An aspartate in a surface loop is the centerpiece of this site on a DUF3168 domain-containing protein from Nitrobacteraceae. Other acidic residues lie beside it, with helices and strands nearby. The binder is an antibody Fv, numbered sequentially along each chain. Every structure and every effect on binding described here is computed, not measured.

The target: MTIVDPSALLQARVVNLLKQAGTVAGDRIFSPVPSNPKFPYVSVGNIQIISEKVECLEGAEIFLTLDGWSRENSKLEIHQLGAQITAALDDADLSDGQVTVNSCLLESTVYLDDPDGKTRHAVLTFHILTD

The starting design: VH: EVQLVQSGAEVKKPGASVKVSCKASGYNVLYFSIHWVRQAPGQGLEWMGRISPSTGKANYAQKFQGRVTMTRDTSISTAYMELSRLRSDDTAVYYCARSGFDYWGQGTLVTVSS VL: QSVLTQPPSVSEAPRQRVTISCSGSSSNIGSTGVHWYQQLPGKAPKLLIYYDAFRPAGVSDRFSGSKSGTSASLAISGLQSEDEADYYCAARISNSVARVFGGGTKLTVL

Co-folded model of the target and the binder:
């Protein structure tokens, strides 16, 4: 079986699932991010695909990064957004008829302030295993 | 409105099998795994396994491996849990819940008695 | 034997504050966070706290959660008689879809 690049399919499913989940970002789930986006918002970022075909098994190991963005004085909103993204995607069913996703699990979350001192940033990495 | 509605209570004899259904509505069922959790009388919650509705693949707790089968029928948005070779200590309320555990079914009492 | 350890019961007077502890390991609470459920008699569990400290919509701010390392705590302030219930902590196991639950804590409001 040939390894299929699932990037576009996964991005579309992640965007739809996050909109359905109803985070504080609402429908502001972007790939790519428009000019001057309203806060809070989520960007669906880098997808790193690692093929496993060399080991006599078909499938891919995928690292998906999502970025949450907030401009509240308090860190409550960015932490709430991070928790909401995690609740929507950790153990989510991202499979469709073309791609089988065996698991989608949170690997890491990092909360940062941007150099401007005003923008709060959450970086979430999910570990995804596909057939 | 998100709902998980389970089949009704069942009484079974030891050695029989039971199949509990969980019908989901109010959300896109293909985005959420369905988990099964049971609770024996006076006892705590015990995770049994989960199923992906889109692939039909399941993961089972080791304790139930070999006795439990989780399936689904996506055309009617329904997940199933079947437990075989029932024993009296399988008497419990069986719950389904979607991933995130924000919505649970109402529970299905299965009583195993001779 | 529960993977997550909770006291079997706690009690406190009305309008007071109570905490319920939950102890796990680096392979569960320590890496994937902790969730809390309220179970009223004869009812399904209800999510109170997810990912350590966050409340879903409709859950009173009298309920709060915290985590430090592999230990977690649910606090209930302004205790009311309707808070009498069983309370469970739960966590996902690292690198798995499996869940573990605490043994439950029965809260009595005296």
């Amino acid at each position: 079986m040939t390894i299929v690049d699932p990037s576009a399919l996964l991005q579309a499913r992640v965007v739809n699932l996050l909109k359905q989940a109803g985070t504080v970002a609402g429908d502001r789930i972007f790939s790519p991010v428009p000019s001057n986006p309203k806060f809070p918002y989520v960007s669906v970022g880098n997808i790193q695909i690692i093929s496993e075909k060399v080991e006599c098994l078909e499938g891919a190991e995928i690292f998906l990064t999502l970025d949450g963005w907030s401009r509240e004085n308090s860190k409550l909103e960015i932490h709430q957004l991070g928790a909401q993204i995690t609740a929507a995607l950790d153990d989510a069913d991202l499979s469709d008829g073309q791609v089988t996703v065996n698991s989608c699990l949170l690997e890491s979350t990092v909360y940062l302030d941007d150099p401007d001192g005003k923008t709060r940033h959450a970086v979430l990495t999910f570990h995804i295993l596909t057939d | 409105e998100v709902q998980l509605v389970q089949s009704g209570a069942e009484v079974k004899k030891p050695g029989a099998s039971v199949k509990v259904s969980c019908k989901a509505s109010g959300y896109n069922v293909l985005y959420f795994s369905i988990h099964w959790v049971r609770q024996a009388p006076g006892q705590g919650l015990e995770w049994m396994g989960r199923i992906s509705p889109s692939t039909g693949k399941a993961n089972y707790a080791q304790k139930f491996q070999g006795r439990v089968t989780m399936t689904r029928d996506t055309s009617i948005s329904t997940a199933y849990m079947e437990l075989s070779r029932l024993r009296s200590d399988d008497t419990a309320v069986y719950y389904c819940a979607r991933s995130g555990f924000d919505y649970w079914g109402q529970g299905t009492l299965v009583t195993v008695s001779s | 034997q529960s993977v997550l350890t909770q006291p079997p019961s706690v009690s406190e007077a009305p309008r007071q504050r109570v905490t319920i502890s939950c102890s796990g390991s680096s392979s569960n609470i320590g890496s994937t966070g902790v969730h809390w459920y309220q179970q009223l008699p004869g009812k399904a569990p209800k999510l109170l706290i997810y990912y350590d400290a966050f409340r879903p919509a409709g859950v009173s701010d009298r309920f709060s959660g915290s985590k430090s390392g592999t230990s977690a705590s649910l606090a209930i302030s302004g205790l009311q008689s309707e808070d009498e219930a069983d309370y469970y902590c739960a966590a996902r196991i690292s690198n798995s879809v499996a869940r573990v639950f605490g043994g439950g804590t029965k809260l009595t409001v005296l």

That aspartate is Asp91. At the start, it forms salt bridges with heavy-chain Arg50 and light-chain Arg99, and a hydrogen bond with heavy-chain His35. Heavy-chain loops also hold the target's Asp93, while light-chain aromatics rest on the helix around Ala83. Each trial is compared with the reference, the best design so far.

Trial 1 makes two swaps: heavy-chain Thr55Ser, where the threonine grazes the target's Ser95 and Thr100, and light-chain Asn95Arg, where the asparagine grazes Leu105. The pair is predicted to stabilize the complex and becomes the reference. Ser55 stays peripheral, but Arg95 forms a salt bridge with the target's Glu107 and lies against His127. A long, positive side chain reaching an acid is the likelier explanation, though this trial cannot separate the swaps.

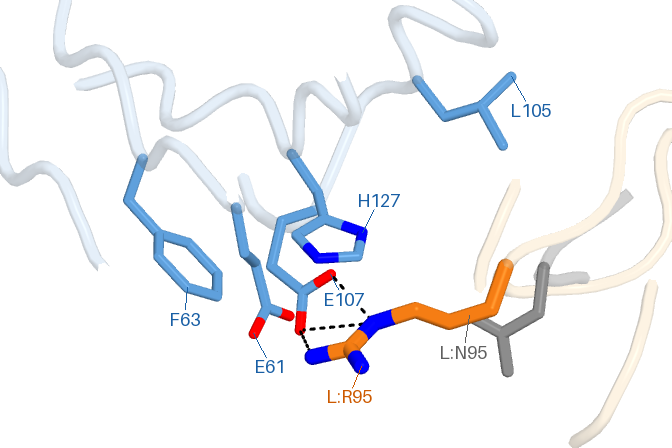
Light-chain Asn95Arg near the target's Glu107 and His127, with the old side chain gray, the new one orange and target residues blue. Here and below, any dashes link polar atoms that lie close in one sampled model; some don't hold up in repeat predictions, and the text doesn't count them.

Trial 2 combines heavy-chain Ser54Arg with light-chain Val97Asp. The serine hydrogen-bonds to the target's Asp93 and sits against Ser95; the valine brushes Asp91, Ser103 and Leu105. In silico, these swaps should lower affinity sharply, and they are dropped. The variant cannot be placed reliably on the target, so its contacts are unknown. Arginine may crowd a snug spot, or the new aspartate may repel Asp91.

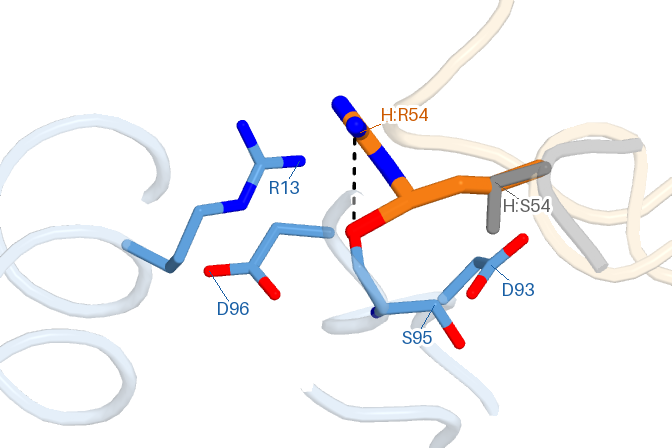
Heavy-chain Ser54Arg near the target's Asp93, Ser95 and Asp96.

Trial 3 is light-chain Arg95Gly, removing the side chain that meets the target's Glu107 and His127. Predicted affinity worsens, so the arginine stays. Glycine loses both contacts and only skims Leu105, which suggests that the arginine contributes to this version of the interface.

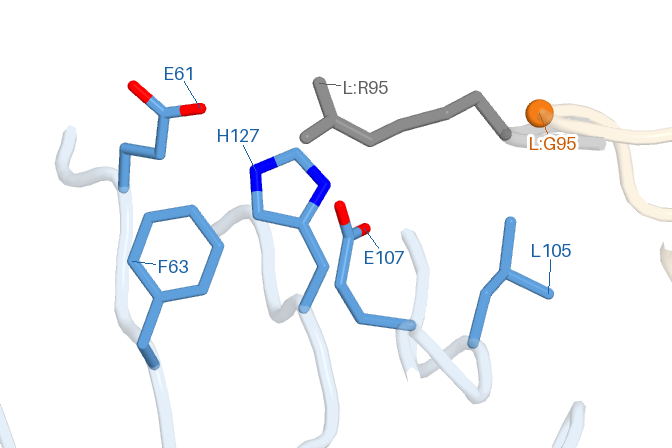
Light-chain Arg95Gly near the target's Leu105, Glu107 and His127.

Trial 4 pairs heavy-chain Phe32Ser with light-chain Tyr51Arg. The phenylalanine is at the fringe of the target's Asp93, while the tyrosine covers Thr86 and Ala87 and hydrogen-bonds to Asp90. Against the reference, the variant ranks about equally for predicted binding and is set aside. Ser32 remains marginal, and Arg51 leans on Ala83 without pairing with Asp90. The tyrosine's hydrogen bond appears dispensable.

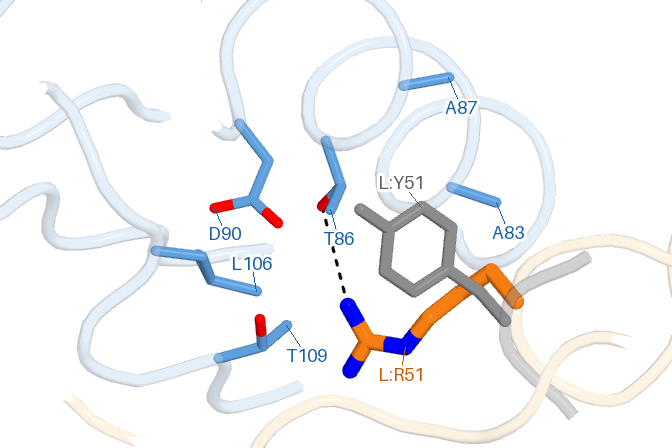
Light-chain Tyr51Arg near the target's Ala83, Thr86, Ala87 and Asp90.

Trial 5 tests heavy-chain Ser33His, where the serine hydrogen-bonds to the backbone of the target's Asp91. With this swap, predicted binding improves, and the reference is updated. Histidine keeps the bond and adds packing against Asp93, so the ring probably fills space along the acidic loop while remaining a polar partner. Elsewhere, light-chain Arg95 loses touch with the target's His127.

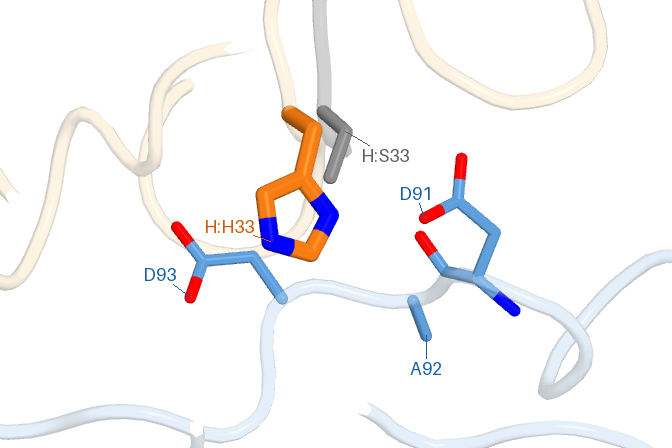
Heavy-chain Ser33His beside the target's Asp91, Ala92 and Asp93.

Trial 6 brings together heavy-chain Arg50Leu and Ser55Tyr. The arginine has a salt bridge to the target's Asp91 and a hydrogen bond to the Asn102 backbone; the serine just reaches Ser95 and Thr100. One would expect this variant to bind much more weakly, and it is discarded. Tyr55 settles against Thr100, but Leu50 hardly meets Asp91. Replacing the aspartate's charge partner with a hydrocarbon is the likely cost, although the tyrosine could share the blame.

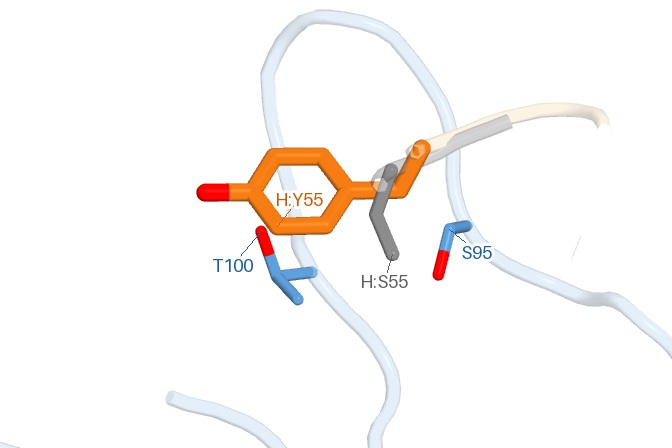
Heavy-chain Ser55Tyr near the target's Ser95 and Thr100.

Trial 7 makes heavy-chain Pro53Ile and light-chain Tyr51Met. The proline has only a glancing contact with the target's Asp93, and the tyrosine still engages Thr86, Ala87 and Asp90. The modelled outcome is a more stable complex, so both swaps carry forward. Ile53 stays marginal, while Met51 lies on Ala83 and Thr86. Heavy-chain Ser99 gains a hydrogen bond to Asp91, and heavy-chain Ser54 loses its backbone bond to Asp93. Flexible, nonpolar methionine may suit the helix face, or replacing proline may let the heavy-chain loops resettle; neither swap is tested alone.

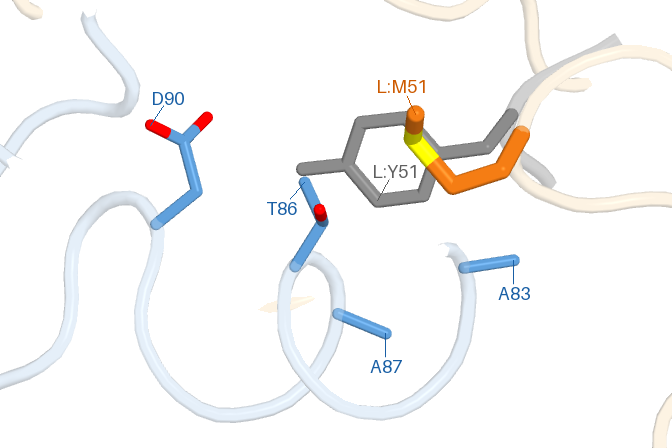
Light-chain Tyr51Met near the target's Ala83, Thr86, Ala87 and Asp90.

Trial 8 introduces light-chain Phe54Trp and Arg92His. The phenylalanine rests on the target's His79, Gln80 and Ala83, and the arginine bridges to Asp90 and lies along Leu105. In silico, the pair should leave affinity about the same, and it is not kept. Trp54 extends to Leu76, His92 makes just a hydrogen bond to Asp90, and light-chain Arg95 picks up Glu61 and His127. These added contacts may offset the lost salt bridge.

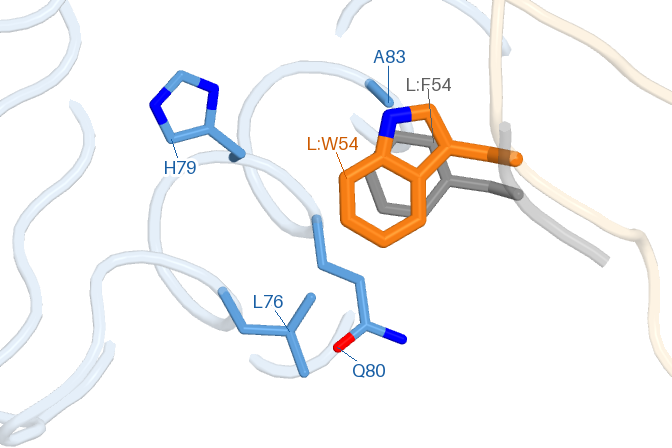
Light-chain Phe54Trp beside the target's Leu76, His79, Gln80 and Ala83.

Trial 9 tries heavy-chain Tyr31Lys and Ser52Ile. The tyrosine spreads over the target's Arg13, Leu17 and Gln20 and shares a backbone hydrogen bond with Asp93, to which the serine also bonds. Predicted affinity is roughly maintained, and the reference stands. Lys31 keeps only the backbone bond, while Ile52 turns to Asn102. Heavy-chain His33 packs more broadly on the acidic loop and heavy-chain Ser54 bonds to Asp93, perhaps making up for the losses.

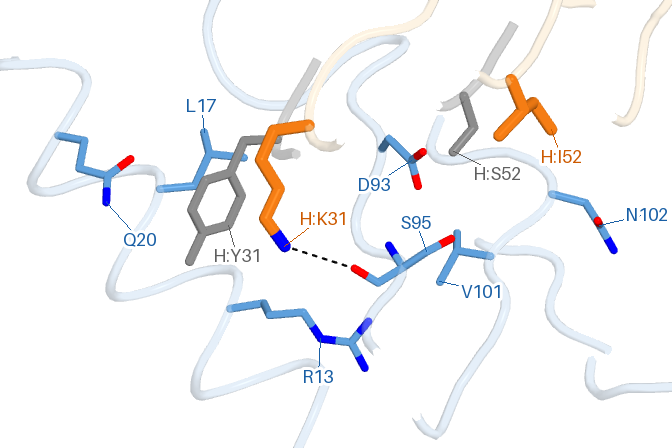
Heavy-chain Tyr31Lys and Ser52Ile near the target's Arg13, Leu17, Gln20, Asp93 and Asn102.

Trial 10 is heavy-chain Asn59Ser, at a position with no lasting target contact. The variant ranks level with the reference for predicted binding and is passed over. Serine makes no steady contact either. Heavy-chain His33 and Ser99 each lose a hydrogen bond to the target's Asp91, hinting that these particular bonds are not essential.

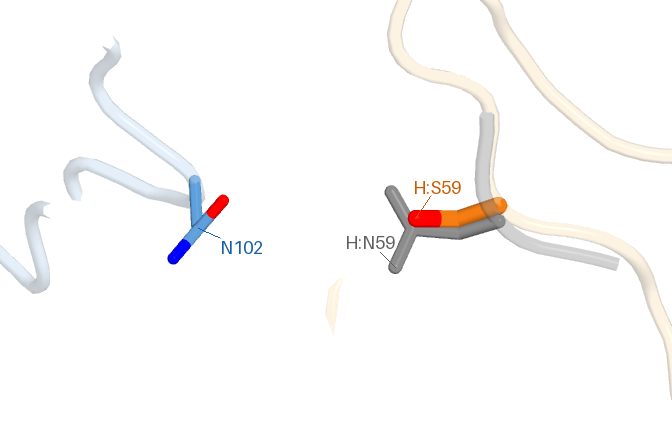
Heavy-chain Asn59Ser with the target's Asn102.

Trial 11 combines heavy-chain Leu30Gly and Ile53Met. The leucine's backbone hydrogen-bonds to the target's Arg13, and the isoleucine grazes Asp93. With these swaps, computed binding holds steady, so the reference is unchanged. Gly30 preserves the Arg13 bond, which needs no side chain. Met53 and heavy-chain Ser54 make backbone bonds to Asp93, while heavy-chain Ser99 lets go of Asp91, possibly an even trade.

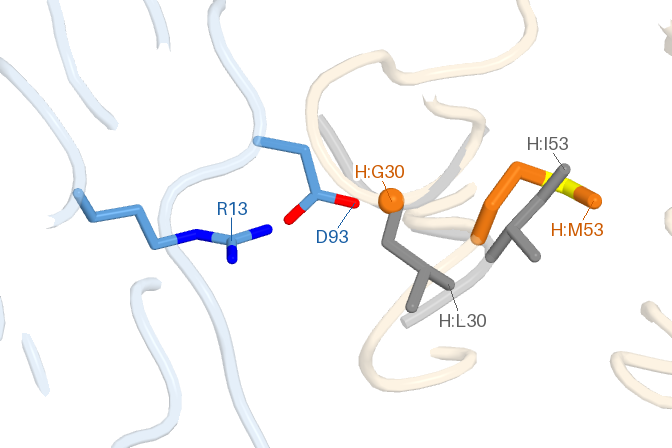
Heavy-chain Leu30Gly and Ile53Met near the target's Arg13 and Asp93.

Trial 12 makes heavy-chain Leu30Ala and His33Arg. The leucine has its backbone bond to the target's Arg13; the histidine bonds to Asp91 and presses against Asp93. One would expect the variant to bind about as tightly as the reference, and it is not adopted. Ala30 retains the bond. Arg33 forms salt bridges with both aspartates and adds backbone bonds, but heavy-chain His35 and Ser99 lose their hydrogen bonds to Asp91. The arginine seems to replace existing partners at an already well-served acid.

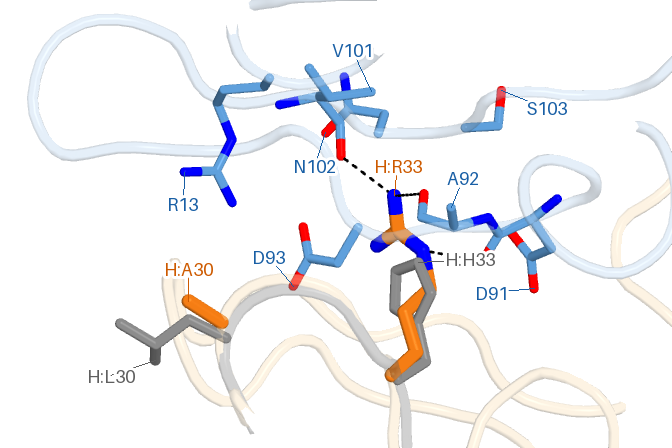
Heavy-chain His33Arg and Leu30Ala near the target's Arg13, Asp91, Ala92 and Asp93.

Trial 13 returns to light-chain Arg95Gly, in a reference where the arginine pairs with the target's Glu107 but no longer lies on His127. The swap is predicted to leave the complex essentially unchanged, and Arg95 is retained. Glycine again only skims Leu105. The contrast with trial 3 suggests that the arginine's value depends on context: the His127 packing may have mattered, or the intervening swaps may have made this edge less important.

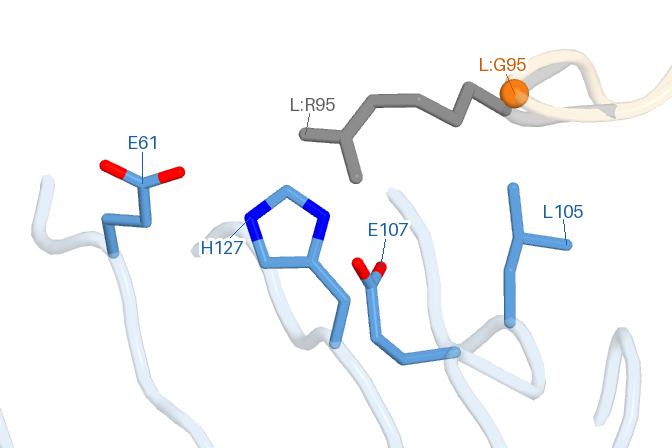
Light-chain Arg95Gly near the target's Glu61, Leu105, Glu107 and His127.

Trial 14 pairs heavy-chain Phe32Tyr with His33Asn. The phenylalanine brushes the target's Asp93, while the histidine packs there and hydrogen-bonds to Asp91. In silico, the swaps should make little difference to affinity, and neither is kept. Tyr32 stays at the margin, and Asn33 reproduces the histidine's contacts. Position 33 seems to need a polar group with more reach than serine, with or without a ring.

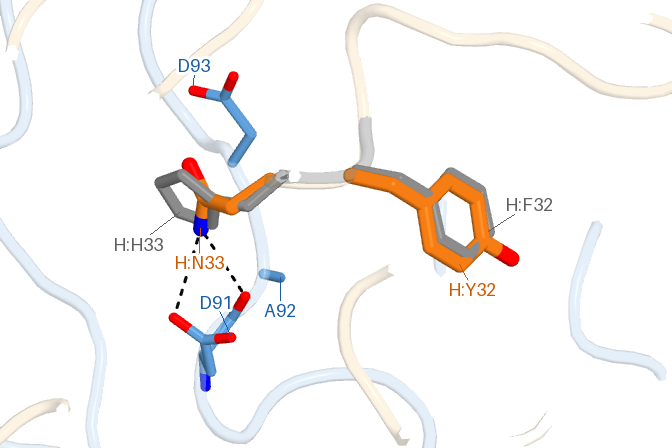
Heavy-chain His33Asn and Phe32Tyr beside the target's Asp91, Ala92 and Asp93.

Trial 15 tests heavy-chain Tyr31Trp, where the tyrosine covers the target's Arg13, Leu17 and Gln20 and its backbone bonds to Asp93. Computed affinity stays about level, so the tyrosine remains. Tryptophan keeps those contacts and adds Asn16, while heavy-chain Leu30 loses its bond to Arg13. Since lysine is also tolerated here in trial 9, coverage of this helix probably matters little.

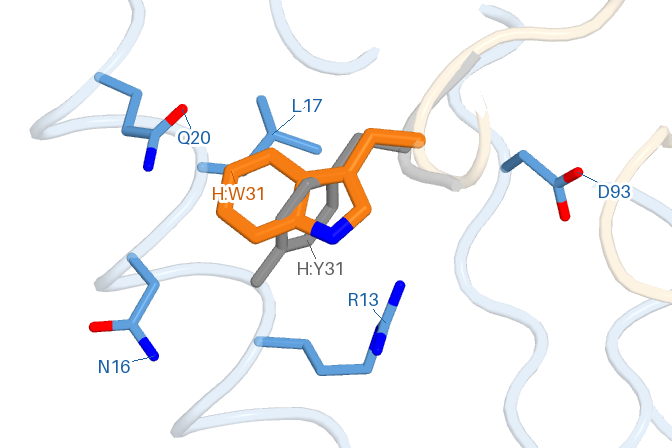
Heavy-chain Tyr31Trp near the target's Arg13, Asn16, Leu17, Gln20 and Asp93.

Trial 16 is heavy-chain Ser52Asp, replacing a hydrogen-bond partner of the target's Asp93. Benchmarked against the reference, it ranks about equally for predicted binding and is left behind. Asp52 loses that bond and merely grazes Val101, while heavy-chain His33 shifts its hydrogen bonding from Asp91 to the Ala92 backbone. The new acid may be tolerated because it does not press against Asp93.

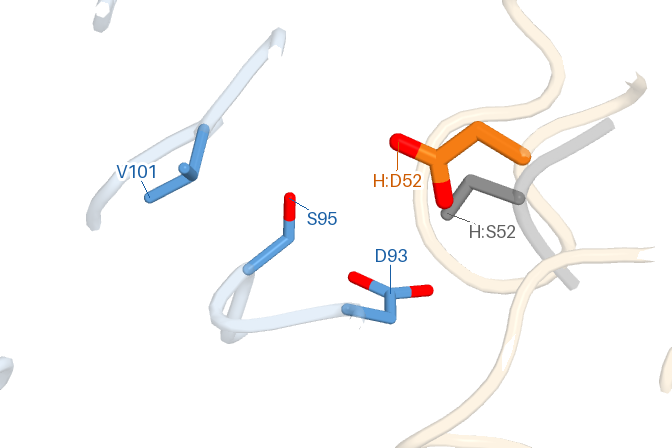
Heavy-chain Ser52Asp near the target's Asp93, Ser95 and Val101.

Trial 17 combines heavy-chain Arg50Leu with light-chain Tyr50Lys. The arginine holds the target's Asp91 and the Asn102 backbone; the tyrosine, a framework residue, lies over Ala83 and Ala87. With this pair, predicted binding weakens greatly, and the reference stays. Leu50 again scarcely reaches Asp91. Lys50 keeps only Ala87, and light-chain Phe54 slips off His79 and Gln80. The lost salt bridge is the common thread with trial 6, though lysine is also a poor chemical match for an alanine patch.

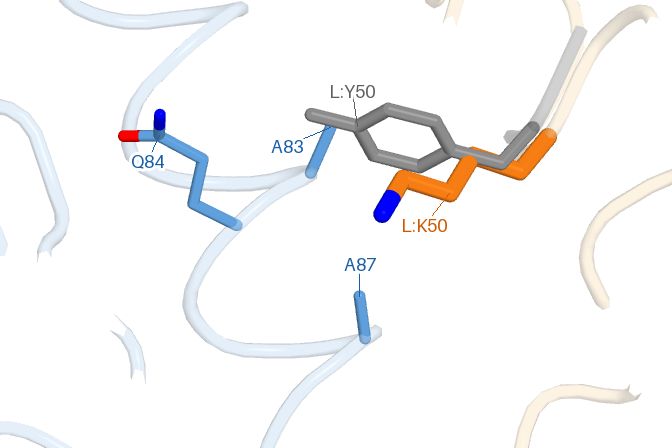
Light-chain Tyr50Lys near the target's Ala83, Gln84 and Ala87.

The best design overall comes from trial 7 and carries heavy-chain Ser33His, Pro53Ile and Thr55Ser with light-chain Tyr51Met and Asn95Arg. Its interface is modelled with confidence, and its predicted binding is far better than that of the start.

The final design: VH: EVQLVQSGAEVKKPGASVKVSCKASGYNVLYFHIHWVRQAPGQGLEWMGRISISSGKANYAQKFQGRVTMTRDTSISTAYMELSRLRSDDTAVYYCARSGFDYWGQGTLVTVSS VL: QSVLTQPPSVSEAPRQRVTISCSGSSSNIGSTGVHWYQQLPGKAPKLLIYMDAFRPAGVSDRFSGSKSGTSASLAISGLQSEDEADYYCAARISRSVARVFGGGTKLTVL

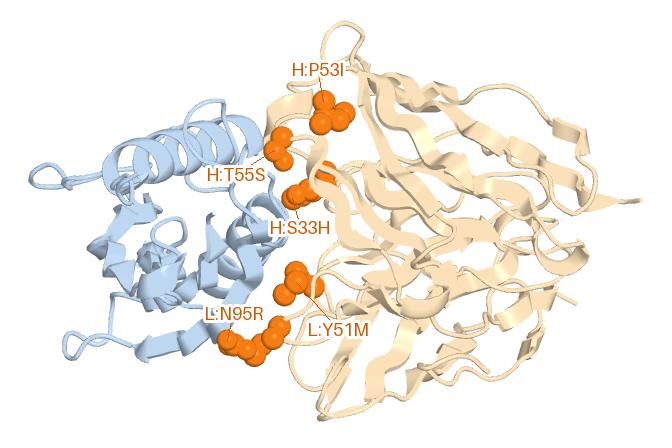
The whole final complex, with the target pale blue, the binder pale orange and side chains that differ from the start as orange spheres.

Above all, the predictions favor a binder that surrounds the target's Asp91 with positive charge and hydrogen-bond donors. Heavy-chain Arg50 looks most important, since both variants with leucine there fare far worse, although each includes a second swap. Heavy-chain position 33 favors a polar side chain that spans Asp91 and Asp93. Histidine provides the only gain from a lone swap, and variants with asparagine or arginine match it.

On the helix around the target's Ala83, the favored design offers aromatic or nonpolar surface through light-chain Tyr50, Met51 and Phe54, though position 51 also tolerates arginine. Light-chain Arg92 and Arg95 meet the outlying acids Asp90 and Glu107, but the former appears replaceable and the latter helps only in some settings. Heavy-chain positions 30, 31, 32, 52 and 59 accept the alternatives tried without a predicted gain.

Besides losing heavy-chain Arg50, the predictions caution against combining a bulky arginine at heavy-chain 54 with an acid at light-chain 97, close to the target's Asp91. Lysine at light-chain 50 and tyrosine at heavy-chain 55 remain suspect, as each appears only alongside Arg50Leu. Larger rings and extra salt bridges are no guarantee of tighter predicted binding here, because new contacts often arrive as others are lost.